How does an antibody grip a surface where oily side chains sit right beside charged ones? That is the problem posed by this site on the ribosome maturation factor RimM, from the Bacteroidota/Chlorobiota group. Its short helices, strands and acidic loops offer nonpolar patches to cover, but any polar group buried along the way loses its water and needs a new partner.

The target sequence is: MPPPTASTPDDSADPGPDFADVPPTDLVKVGFIFRPHGLDGELKIDPSATDDPARFEVLPTVFVGPHPRRVVRHDIASVRYQKTKRGITVILGLDGIVDRDDAEAVAKMDVFATEAALGLEDDELFADDLVGWTVVTEEGAVQGTVADFMEMPAQDLFVVRTPEDTEAMIPAIDDFIIEIDEEAERIVVRPIDGLMDA

The starting binder, an antibody Fv with a heavy and a light chain, is: VH: QVQLVQSGAEVKKPGASVKVSCKASGYGAEEYPIHWVRQAPGQGLEWVGWIVLSIGLIFYAQKFRGRVTMTRDTSISTAYMELSRLRSDDTAVYYCARGAKGIQPGAFAYWGRGTLVTVSS VL: QAVLTQPPSVSGAPGQRVTISCTGSSSSTIANAFVHWYQQLPGTAPKLLIYGNNNRLSGVPDRFSGSKSGTSASLAITGLQAEDEADYYCQSVDLRLLEPVFGGGTQLTVL

Modelled complex:
């Protein structure tokens, strides 16, 4: 009996896995599928490709296949943890893998996640990360510390606590924010008369 | 049936420690992370950490590292959360919670009834 | 840590539609992670309503719906009823810290 889901007019063709047409370019291996676990489609995963198996508790979506360019996208449906003689094993449930036959079809394949889902692409600092940082001018004159960030309809604002214990509002735009120095925990601003007089 | 049964209310003085328990039963109780979430009176929800009963895998929220300790007694399927050097702002209801089969990880389908911890002089 | 911002309160009359927004402070949360929604009645534990952005838990009325776009998520309640008066929390994850994170909560009043 031919597979009922063949997508070509030739019913004699063997349908393979329905790999993504254009897989993400930023896939990173996070695990390996040993074998099915149980009868309900769960998979026994070696998580050793990631340094922290806790990451599986927060991943939304993985990509499964023999190669990062030959993968099928699956939302994670469940994660639980077991210990074996070899260490920690993740028991992974995936959307669309619902029985042992489905699980057997993906056994011995790799599990990938995008760099975005792993937090690896997000090297950018966000406004809340800057609270407590020193604010200086281009000349190095200390203006105060970041006390807060305010999201406003017209534009976002940094609240700066001055050495005189007042609050000044600085627009969070490139015209005023010259440099963000993560190592020094410091923001370099262009002083504008009136904006620092709060 | 999945159930999370928590210990009773506690009253503590500043500087003391409190240890709250959560007995887990039902499908996956030993293998699903048991999360701890607290709520100060009139305030929002704040995540504390999780533990897996069967293997003792633990993950603490950065805010609580150094003050929180999570332990377990697998013989009675019970997770413990201990918070040390208590302050008045640690007054809260402490919930245990967990996920469920068929629901994405990180969503808390099951909750204990909560344990009120009051820290006052 | 990532912050999820919700309006402190919203209100609506019976039969109306209300929405509750949830905005993440960075792309390391809502944009690249699931969003879940909880209802909390006074004196009780939170109750999961919506998981994985838009999936209703069994037994939740279909007048509750969730959506996500960019760094923002929304819970919509249509056909508002008196029993919907509660606090509502969004929840996602800070992917850099591997930590669940909750919004500040929204008090819904039914007028």
């Amino acid at each position: 009996m031919p597979p009922p889901t063949a997508s070509t007019p030739d019913d004699s063709a063997d349908p393979g896995p329905d790999f993504a047409d254009v897989p993400p370019t930023d896939l990173v291996k996070v695990g390996f599928i040993f074998r099915p676990h149980g009868l309900d489609g769960e998979l026994k995963i070696d998580p050793s490709a990631t340094d922290d198996p806790a990451r599986f508790e927060v991943l939304p979506t993985v990509f499964v296949g023999p190669h990062p360019r030959r993968v099928v996208r699956h939302d994670i449906a469940s994660v639980r943890y077991q210990k074996t003689k070899r260490g920690i094993t993740v028991i992974l449930g995936l959307d669309g893998i619902v029985d042992r036959d489905d699980a057997e079809a993906v056994a011995k394949m790799d599990v990938f996640a995008t760099e975005a889902a792993l937090g690896l692409e997000d090297d950018e600092l966000f406004a809340d990360d800057l609270v407590g940082w020193t604010v200086v001018t281009e000349e190095g004159a200390v203006q105060g510390t970041v006390a807060d960030f305010m999201e406003m309809p017209a534009q976002d604002l940094f609240v700066v606590r001055t050495p005189e214990d007042t609050e000044a509002m600085i627009p969070a735009i490139d015209d005023f924010i010259i440099e963000i120095d993560e190592e020094a925990e410091r923001i370099v601003v262009r002083p504008i008369d009136g904006l620092m007089d709060a | 049936q999945v159930q999370l049964v928590q210990s009773g209310a506690e009253v503590k003085k500043p500087g003391a420690s409190v240890k709250v328990s959560c007995k887990a039963s039902g499908y996956g109780a030993e293998e699903y992370p048991i999360h701890w979430v607290r709520q100060a009176p009139g305030q929002g929800l704040e995540w504390v950490g999780w533990i897996v009963l069967s293997i003792g895998l633990i993950f603490y929220a950065q805010k609580f590292r150094g003050r929180v300790t999570m332990t377990r007694d697998t013989s009675i399927s019970t997770a413990y959360m201990e918070l040390s050097r208590l302050r008045s702002d640690d007054t809260a209801v402490y919930y245990c919670a967990r996920g469920a089969k068929g629901i994405q990880p990180g969503a808390f389908a099951y909750w204990g009834r909560g344990t009120l911890v009051t820290v006052s002089s | 840590q990532a912050v999820l911002t919700q309006p402190p309160s919203v209100s609506g009359a019976p039969g109306q539609r209300v929405t509750i927004s949830c905005t993440g402070s960075s792309s390391s949360t809502i944009a690249n992670a699931f969003v879940h929604w909880y209802q909390q009645l006074p004196g009780t534990a939170p109750k999961l309503l919506i998981y994985g952005n838009n999936n209703r838990l069994s037994g939740v009325p279909d007048r509750f719906s969730g959506s996500k776009s960019g760094t923002s998520a929304s819970l919509a309640i249509t056909g508002l009823q008196a029993e919907d008066e509660a606090d509502y929390y969004c929840q996602s994850v800070d992917l850099r810290l591997l930590e669940p994170v909750f919004g500040g909560g929204t008090q819904l009043t039914v007028l």

Every structure here is modelled, and every verdict on binding is a prediction rather than a measurement. Residues are numbered sequentially along each chain, not by an antibody scheme. Each trial mutates the reference, meaning the best design so far, and is compared with it.

Where does the light V93A variant land relative to the starting design? Above it in predicted binding, so it becomes the reference. Light V93, in CDR-L3, rests against V58 on a target helix, and the smaller alanine keeps that contact. Elsewhere, heavy F59 now meets target A54 and light L98 reaches target D52. Trimming the branched side chain may let the surrounding binder surface settle more closely around this helix.

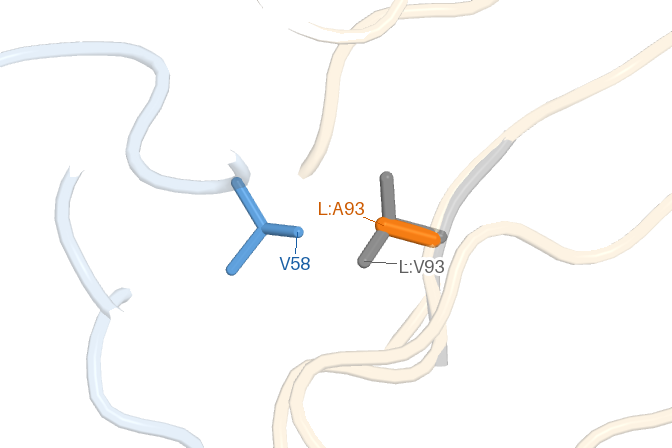
Light V93A beside target V58, with the old side chain in gray, the new one in orange and the target in blue. Each close-up shows one of several predicted models, with close polar atoms joined by dashes; the text follows the consensus of the predictions, so the two can differ.

Is the heavy I103M variant worth synthesizing for tighter binding? Probably not, since predicted binding is about the same. The isoleucine, in CDR-H3, only grazes target strand residues A77 and S78. With methionine, this position forms a backbone hydrogen bond to A77, but the longer side chain finds no packing of its own. The reference keeps isoleucine.

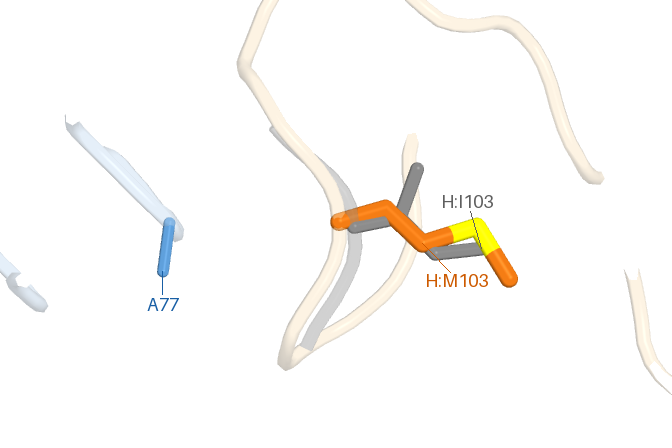
Heavy I103M near target A77, with the old binder laid onto the new pose.

Does heavy I55M favor binding or disfavor it? Neither, the prediction suggests. In CDR-H2, heavy I55 lies along target Y81, Q82 and K83. Methionine keeps Q82 and K83 but trades Y81 for I88, while heavy I103 gains a backbone hydrogen bond to target A77. This looks like an even exchange between nonpolar side chains, and it is not carried forward.

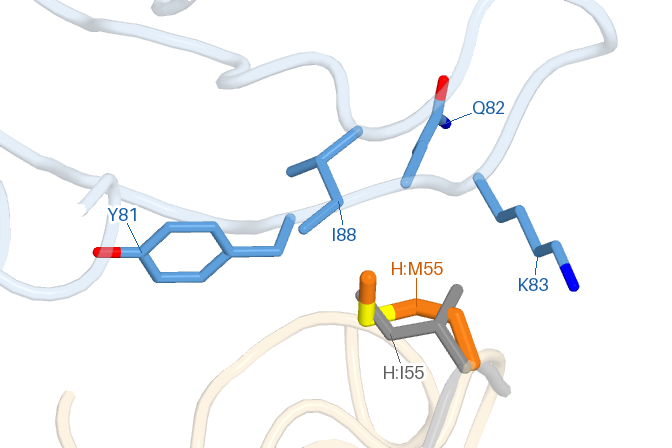
Heavy I55M with target Y81, Q82, K83 and I88.

Is binding gained or reduced with light S27N? Neither, as far as the prediction can tell. Light S27, in CDR-L1, hydrogen-bonds to E121 in an acidic target loop. Asparagine gives up that bond and leans against target D123 instead. One modest contact appears to replace another, and serine stays.

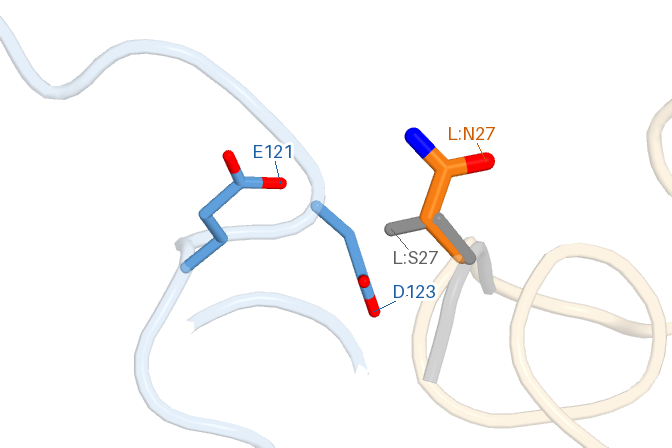
Light S27N with target E121 and D123.

If we swap in light N32F, does the binder hold the target any differently? Not really; the modelled hold is much as before. Both asparagine and phenylalanine at this CDR-L1 position touch target helix residue A116, and the variant also shows the backbone bond from heavy I103 to target A77. The ring finds no additional partner, which may be why its extra nonpolar surface earns nothing. The reference is unchanged.

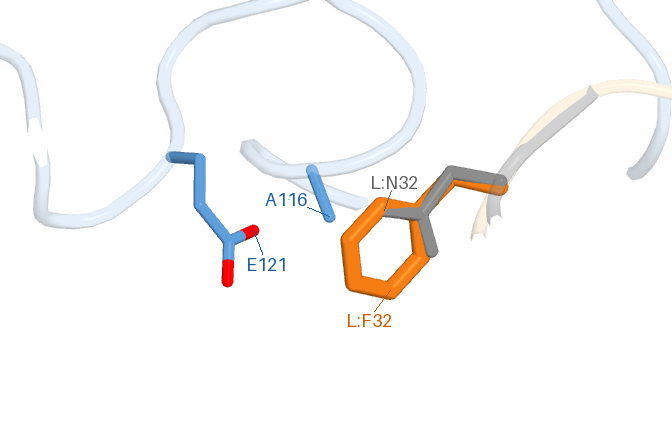
Light N32F with target A116 and E121.

Where does heavy P33M land relative to the reference? Below it in predicted binding, so proline stays. Heavy P33, in CDR-H1, nestles against target E57 and Y81. Methionine touches both too, but its neighbors suffer: heavy E31 loses its salt bridge to target R80, and heavy H35 loses its hydrogen bond and packing with target E57. The longer side chain probably crowds a spot that compact proline fits.

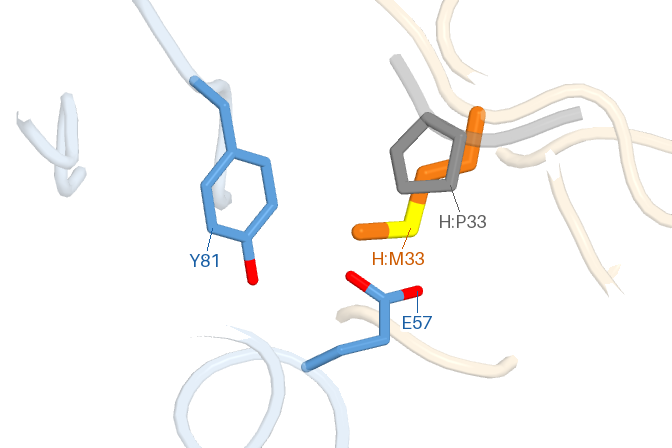
Heavy P33M with target E57 and Y81.

If the goal is tighter binding, is heavy G102F worth making? No, it is predicted to bind far worse and is set aside. Heavy G102, in CDR-H3, makes only glancing contact with target A77. The variant yields no reliable model of the complex, so its contacts cannot be read. Glycine needs little room and allows backbone angles that other residues resist, and the loop may depend on either property.

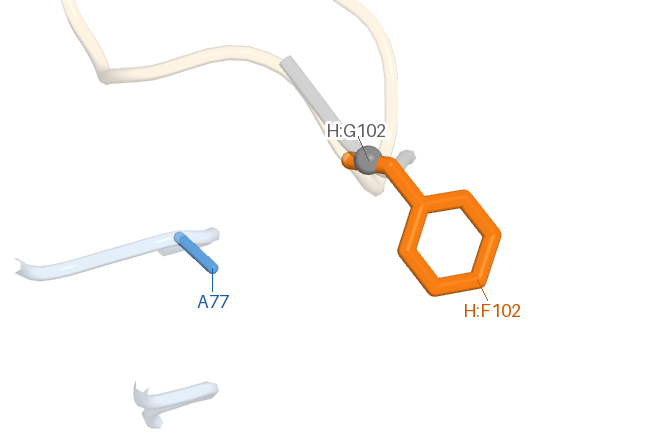
Heavy G102F near target A77, with the variant laid onto the earlier design's pose.

Do heavy L57K and light S28N together favor binding or disfavor it? They strongly disfavor it in the prediction, and neither is kept. In the reference, heavy L57 in CDR-H2 lies against target Y81, while light S28 in CDR-L1 just brushes target E121. The variant cannot be placed on the target with confidence. Replacing the tyrosine's nonpolar partner with a charge is a plausible cause, but neither mutation is tested alone.

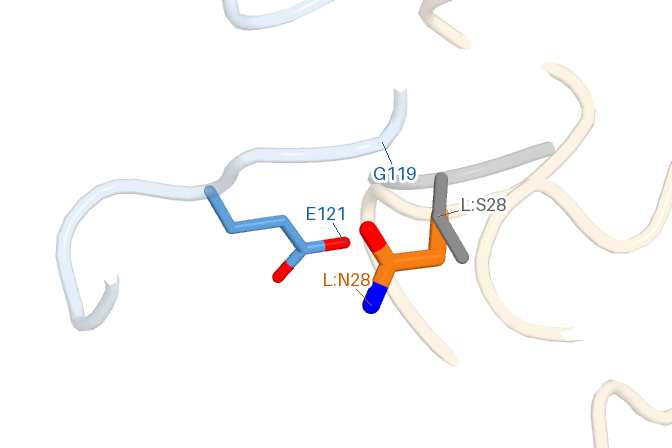
Light S28N near target G119 and E121, with the variant laid onto the earlier design's pose.

Is binding gained or reduced with heavy V52A plus light N32M? Predicted binding is greatly reduced, and the reference stands. Heavy V52, in CDR-H2, presses against target Y81, whereas alanine makes no lasting contact. Light M32 keeps target A116 and adds A117. New hydrogen bonds also run from heavy S54 to the backbone of target Y81, and from the backbones of heavy I103 and Q104 to target A77. Lost packing around Y81 may outweigh these gains, especially as light position 32 tolerates phenylalanine, though this trial cannot separate the two mutations.

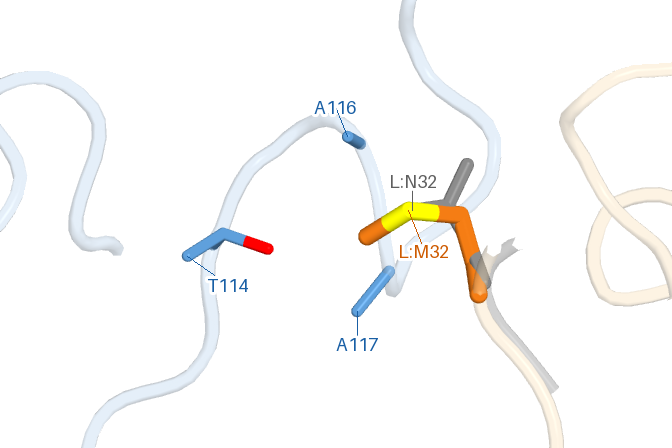
Light N32M with target T114, A116 and A117.

With heavy E31L and light N32L swapped in, does the binder hold on any differently? Yes, it is predicted to lose much of its hold, so both are dropped. Heavy E31, in CDR-H1, forms a salt bridge with target R80, a hydrogen bond with Q82 and a backbone bond with Y81, while light N32 touches target A116. No trustworthy pose emerges for the variant. Leucine cannot supply glutamate's charge or side-chain hydrogen bonding, making the heavy mutation the likelier culprit, although the light one may contribute.

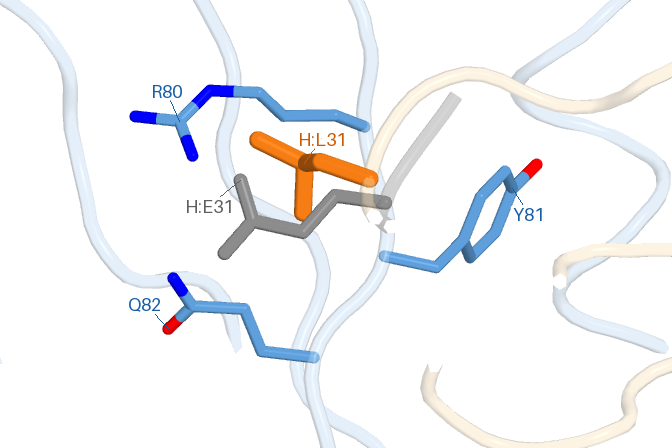
Heavy E31L with target R80, Y81 and Q82.

Where does light L95M stand against the reference? On par in predicted binding. Light L95, in CDR-L3, spans target V58 and A117, which belong to separate helices. Methionine keeps both and also reaches target L59. Its greater flexibility may cost about as much as the added contact returns, and leucine remains.

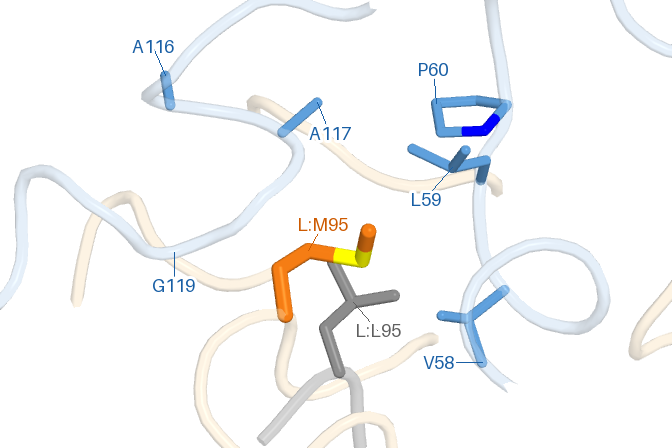
Light L95M with target V58, L59, P60, A116, A117 and G119.

Would heavy P33R be worth synthesizing as a tighter binder? No, its predicted binding is far worse, and it is rejected. Arginine retains proline's contacts with target E57 and Y81, even adding a salt bridge to E57 and a hydrogen bond to the backbone of target V79. However, heavy H35 no longer sits against E57, and light L98 loses target V58. As with methionine, bulk here seems to disturb the surrounding fit, and a salt bridge need not repay the cost of burying a charge.

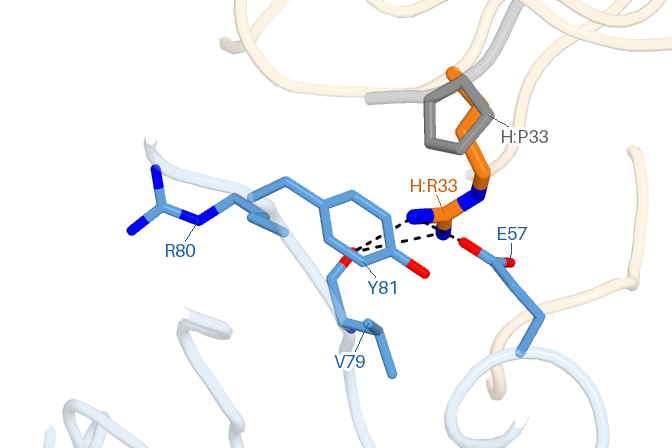
Heavy P33R with target E57, V79, R80 and Y81.

Does heavy Q104K favor binding or disfavor it? It favors predicted binding, and this variant becomes the reference. Heavy Q104, in CDR-H3, only skims target I76 and A77. Lysine forms a salt bridge with target loop residue D95, and the backbones of heavy K104 and G102 both hydrogen-bond to target A77. The long, positive side chain suits an acidic partner at a distance, and may help seat the loop along the target strand.

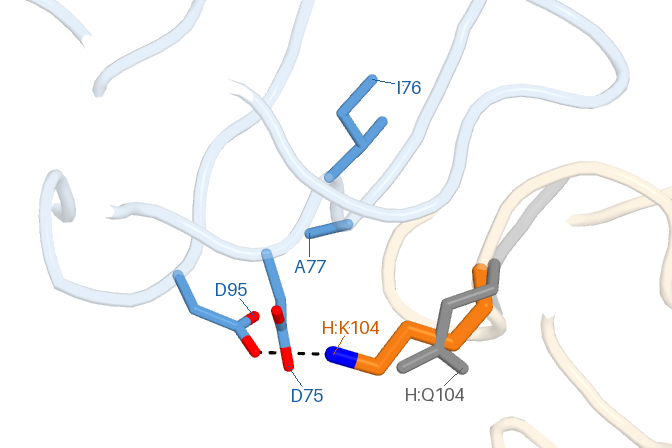
Heavy Q104K with target D75, I76, A77 and D95.

Is binding gained or reduced with heavy L53I and heavy I58T? Gained, according to the prediction, and both mutations pass into the reference. Neither CDR-H2 position touches the target consistently, before or after, so the contacts do not explain the result. An effect on the loop's shape is possible, but neither mutation can be credited alone.

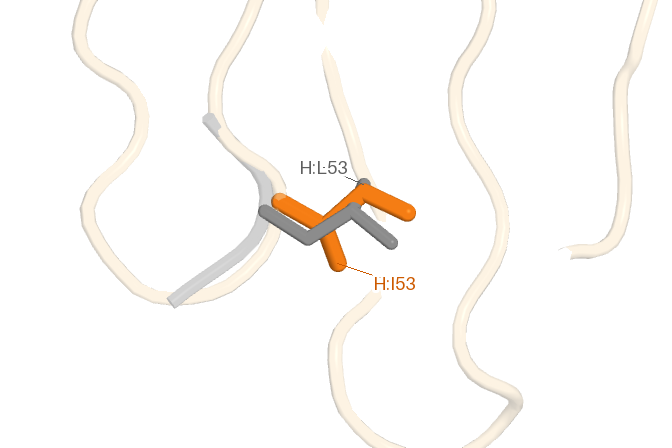
Heavy L53I, with the old binder laid onto the new pose and no target residue close enough to be drawn.

If we swap in heavy P105V, does the binder's hold change? Not really, by prediction, so proline is retained. Heavy P105, in CDR-H3, sits against target E57 and I76. Valine keeps these, adds target V79 and makes a backbone hydrogen bond to I76. Heavy K104 also gains a salt bridge to target D75, and light S27 a hydrogen bond to target D123. In return, backbone bonds disappear from heavy G102 and K104 to target A77, and from heavy G106 to target E57. The gains and losses appear to cancel.

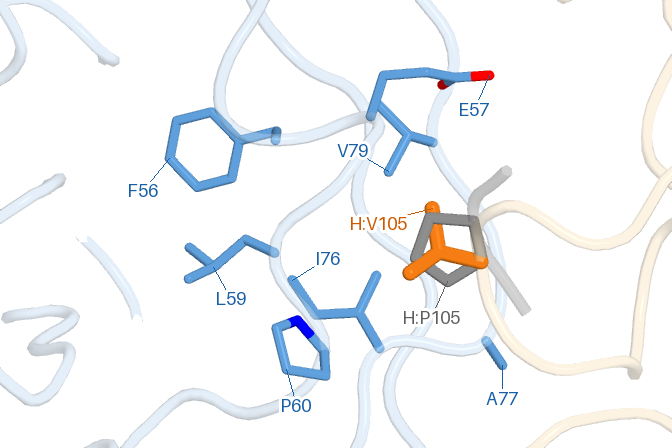
Heavy P105V with target F56, E57, L59, P60, I76, A77 and V79.

Where does heavy I103N land relative to the reference? Level with it in predicted binding, and it is not adopted. Isoleucine has only a faint contact with target A77. Asparagine bonds to it backbone to backbone, while heavy G106 loses its backbone bond to target E57. Together with the methionine result, this suggests that the side chain at heavy 103 matters little.

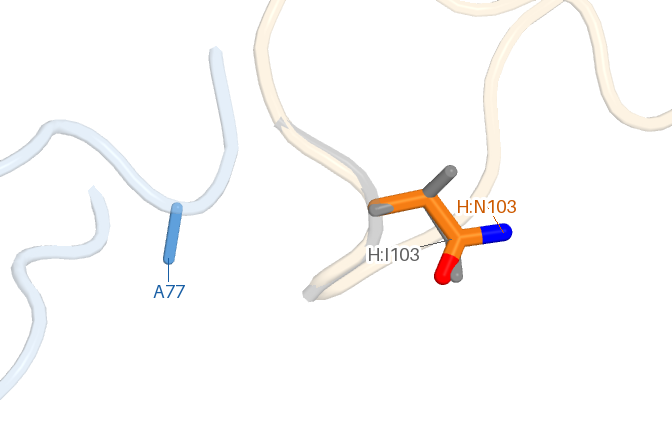
Heavy I103N beside target A77.

Is heavy P105T worth making for the sake of tighter binding? Probably not; computed binding looks unchanged, and the reference stays. Threonine keeps proline's contact with target I76, exchanges E57 for L59, and hydrogen-bonds to the backbones of L59 and I76. Heavy W50 now meets target E57 and heavy K104 pairs with target D75, but the bond from heavy G106 to E57 is lost. Like valine, threonine offers a backbone NH that proline lacks, yet it seems to rearrange the contacts without net benefit.

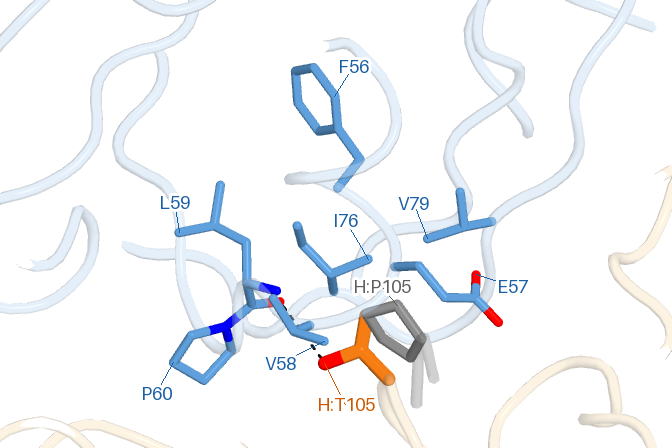
Heavy P105T with target F56, E57, V58, L59, P60, I76 and V79.

The best design in the series carries light V93A with heavy L53I, I58T and Q104K. It ranks far above the start in predicted binding, and its interface is modelled with confidence.

Its sequence is: VH: QVQLVQSGAEVKKPGASVKVSCKASGYGAEEYPIHWVRQAPGQGLEWVGWIVISIGLTFYAQKFRGRVTMTRDTSISTAYMELSRLRSDDTAVYYCARGAKGIKPGAFAYWGRGTLVTVSS VL: QAVLTQPPSVSGAPGQRVTISCTGSSSSTIANAFVHWYQQLPGTAPKLLIYGNNNRLSGVPDRFSGSKSGTSASLAITGLQAEDEADYYCQSADLRLLEPVFGGGTQLTVL

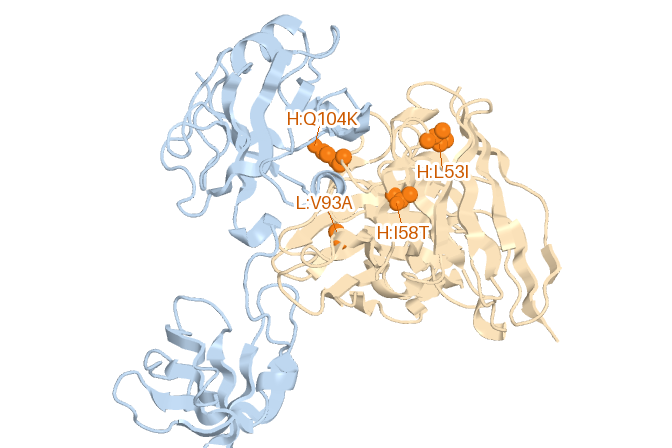
The whole final complex, with the target in pale blue, the binder in pale orange and the side chains that differ from the start as orange spheres.

What does this target want from a binder? The predictions favor a nonpolar cradle around target Y81, built from heavy P33, W50, V52, I55 and L57, with matched polar partners alongside: acidic heavy E31 for target R80 and Q82, and hydrogen-bonding heavy H35 for target E57. In CDR-H3, the favored design presents positive heavy K101 and K104 to target D40 and D95, keeps glycine at heavy 102, and pairs its backbone with target A77. Around target V58, small alanine at light 93 does better than valine, with leucines at light 95 and 98 completing the nonpolar cover.

Heavy 55, 103 and 105 and light 27, 32 and 95 accept the single substitutions tried, with no clear predicted gain. The predictions argue against long side chains at heavy 33 and a bulky ring at heavy 102. Less certainly, because the evidence comes from paired mutations, they warn against removing the charge at heavy 31, shrinking heavy 52 or placing a charge at heavy 57. Above all, they favor new contacts that leave the existing fit around target Y81 and E57 intact.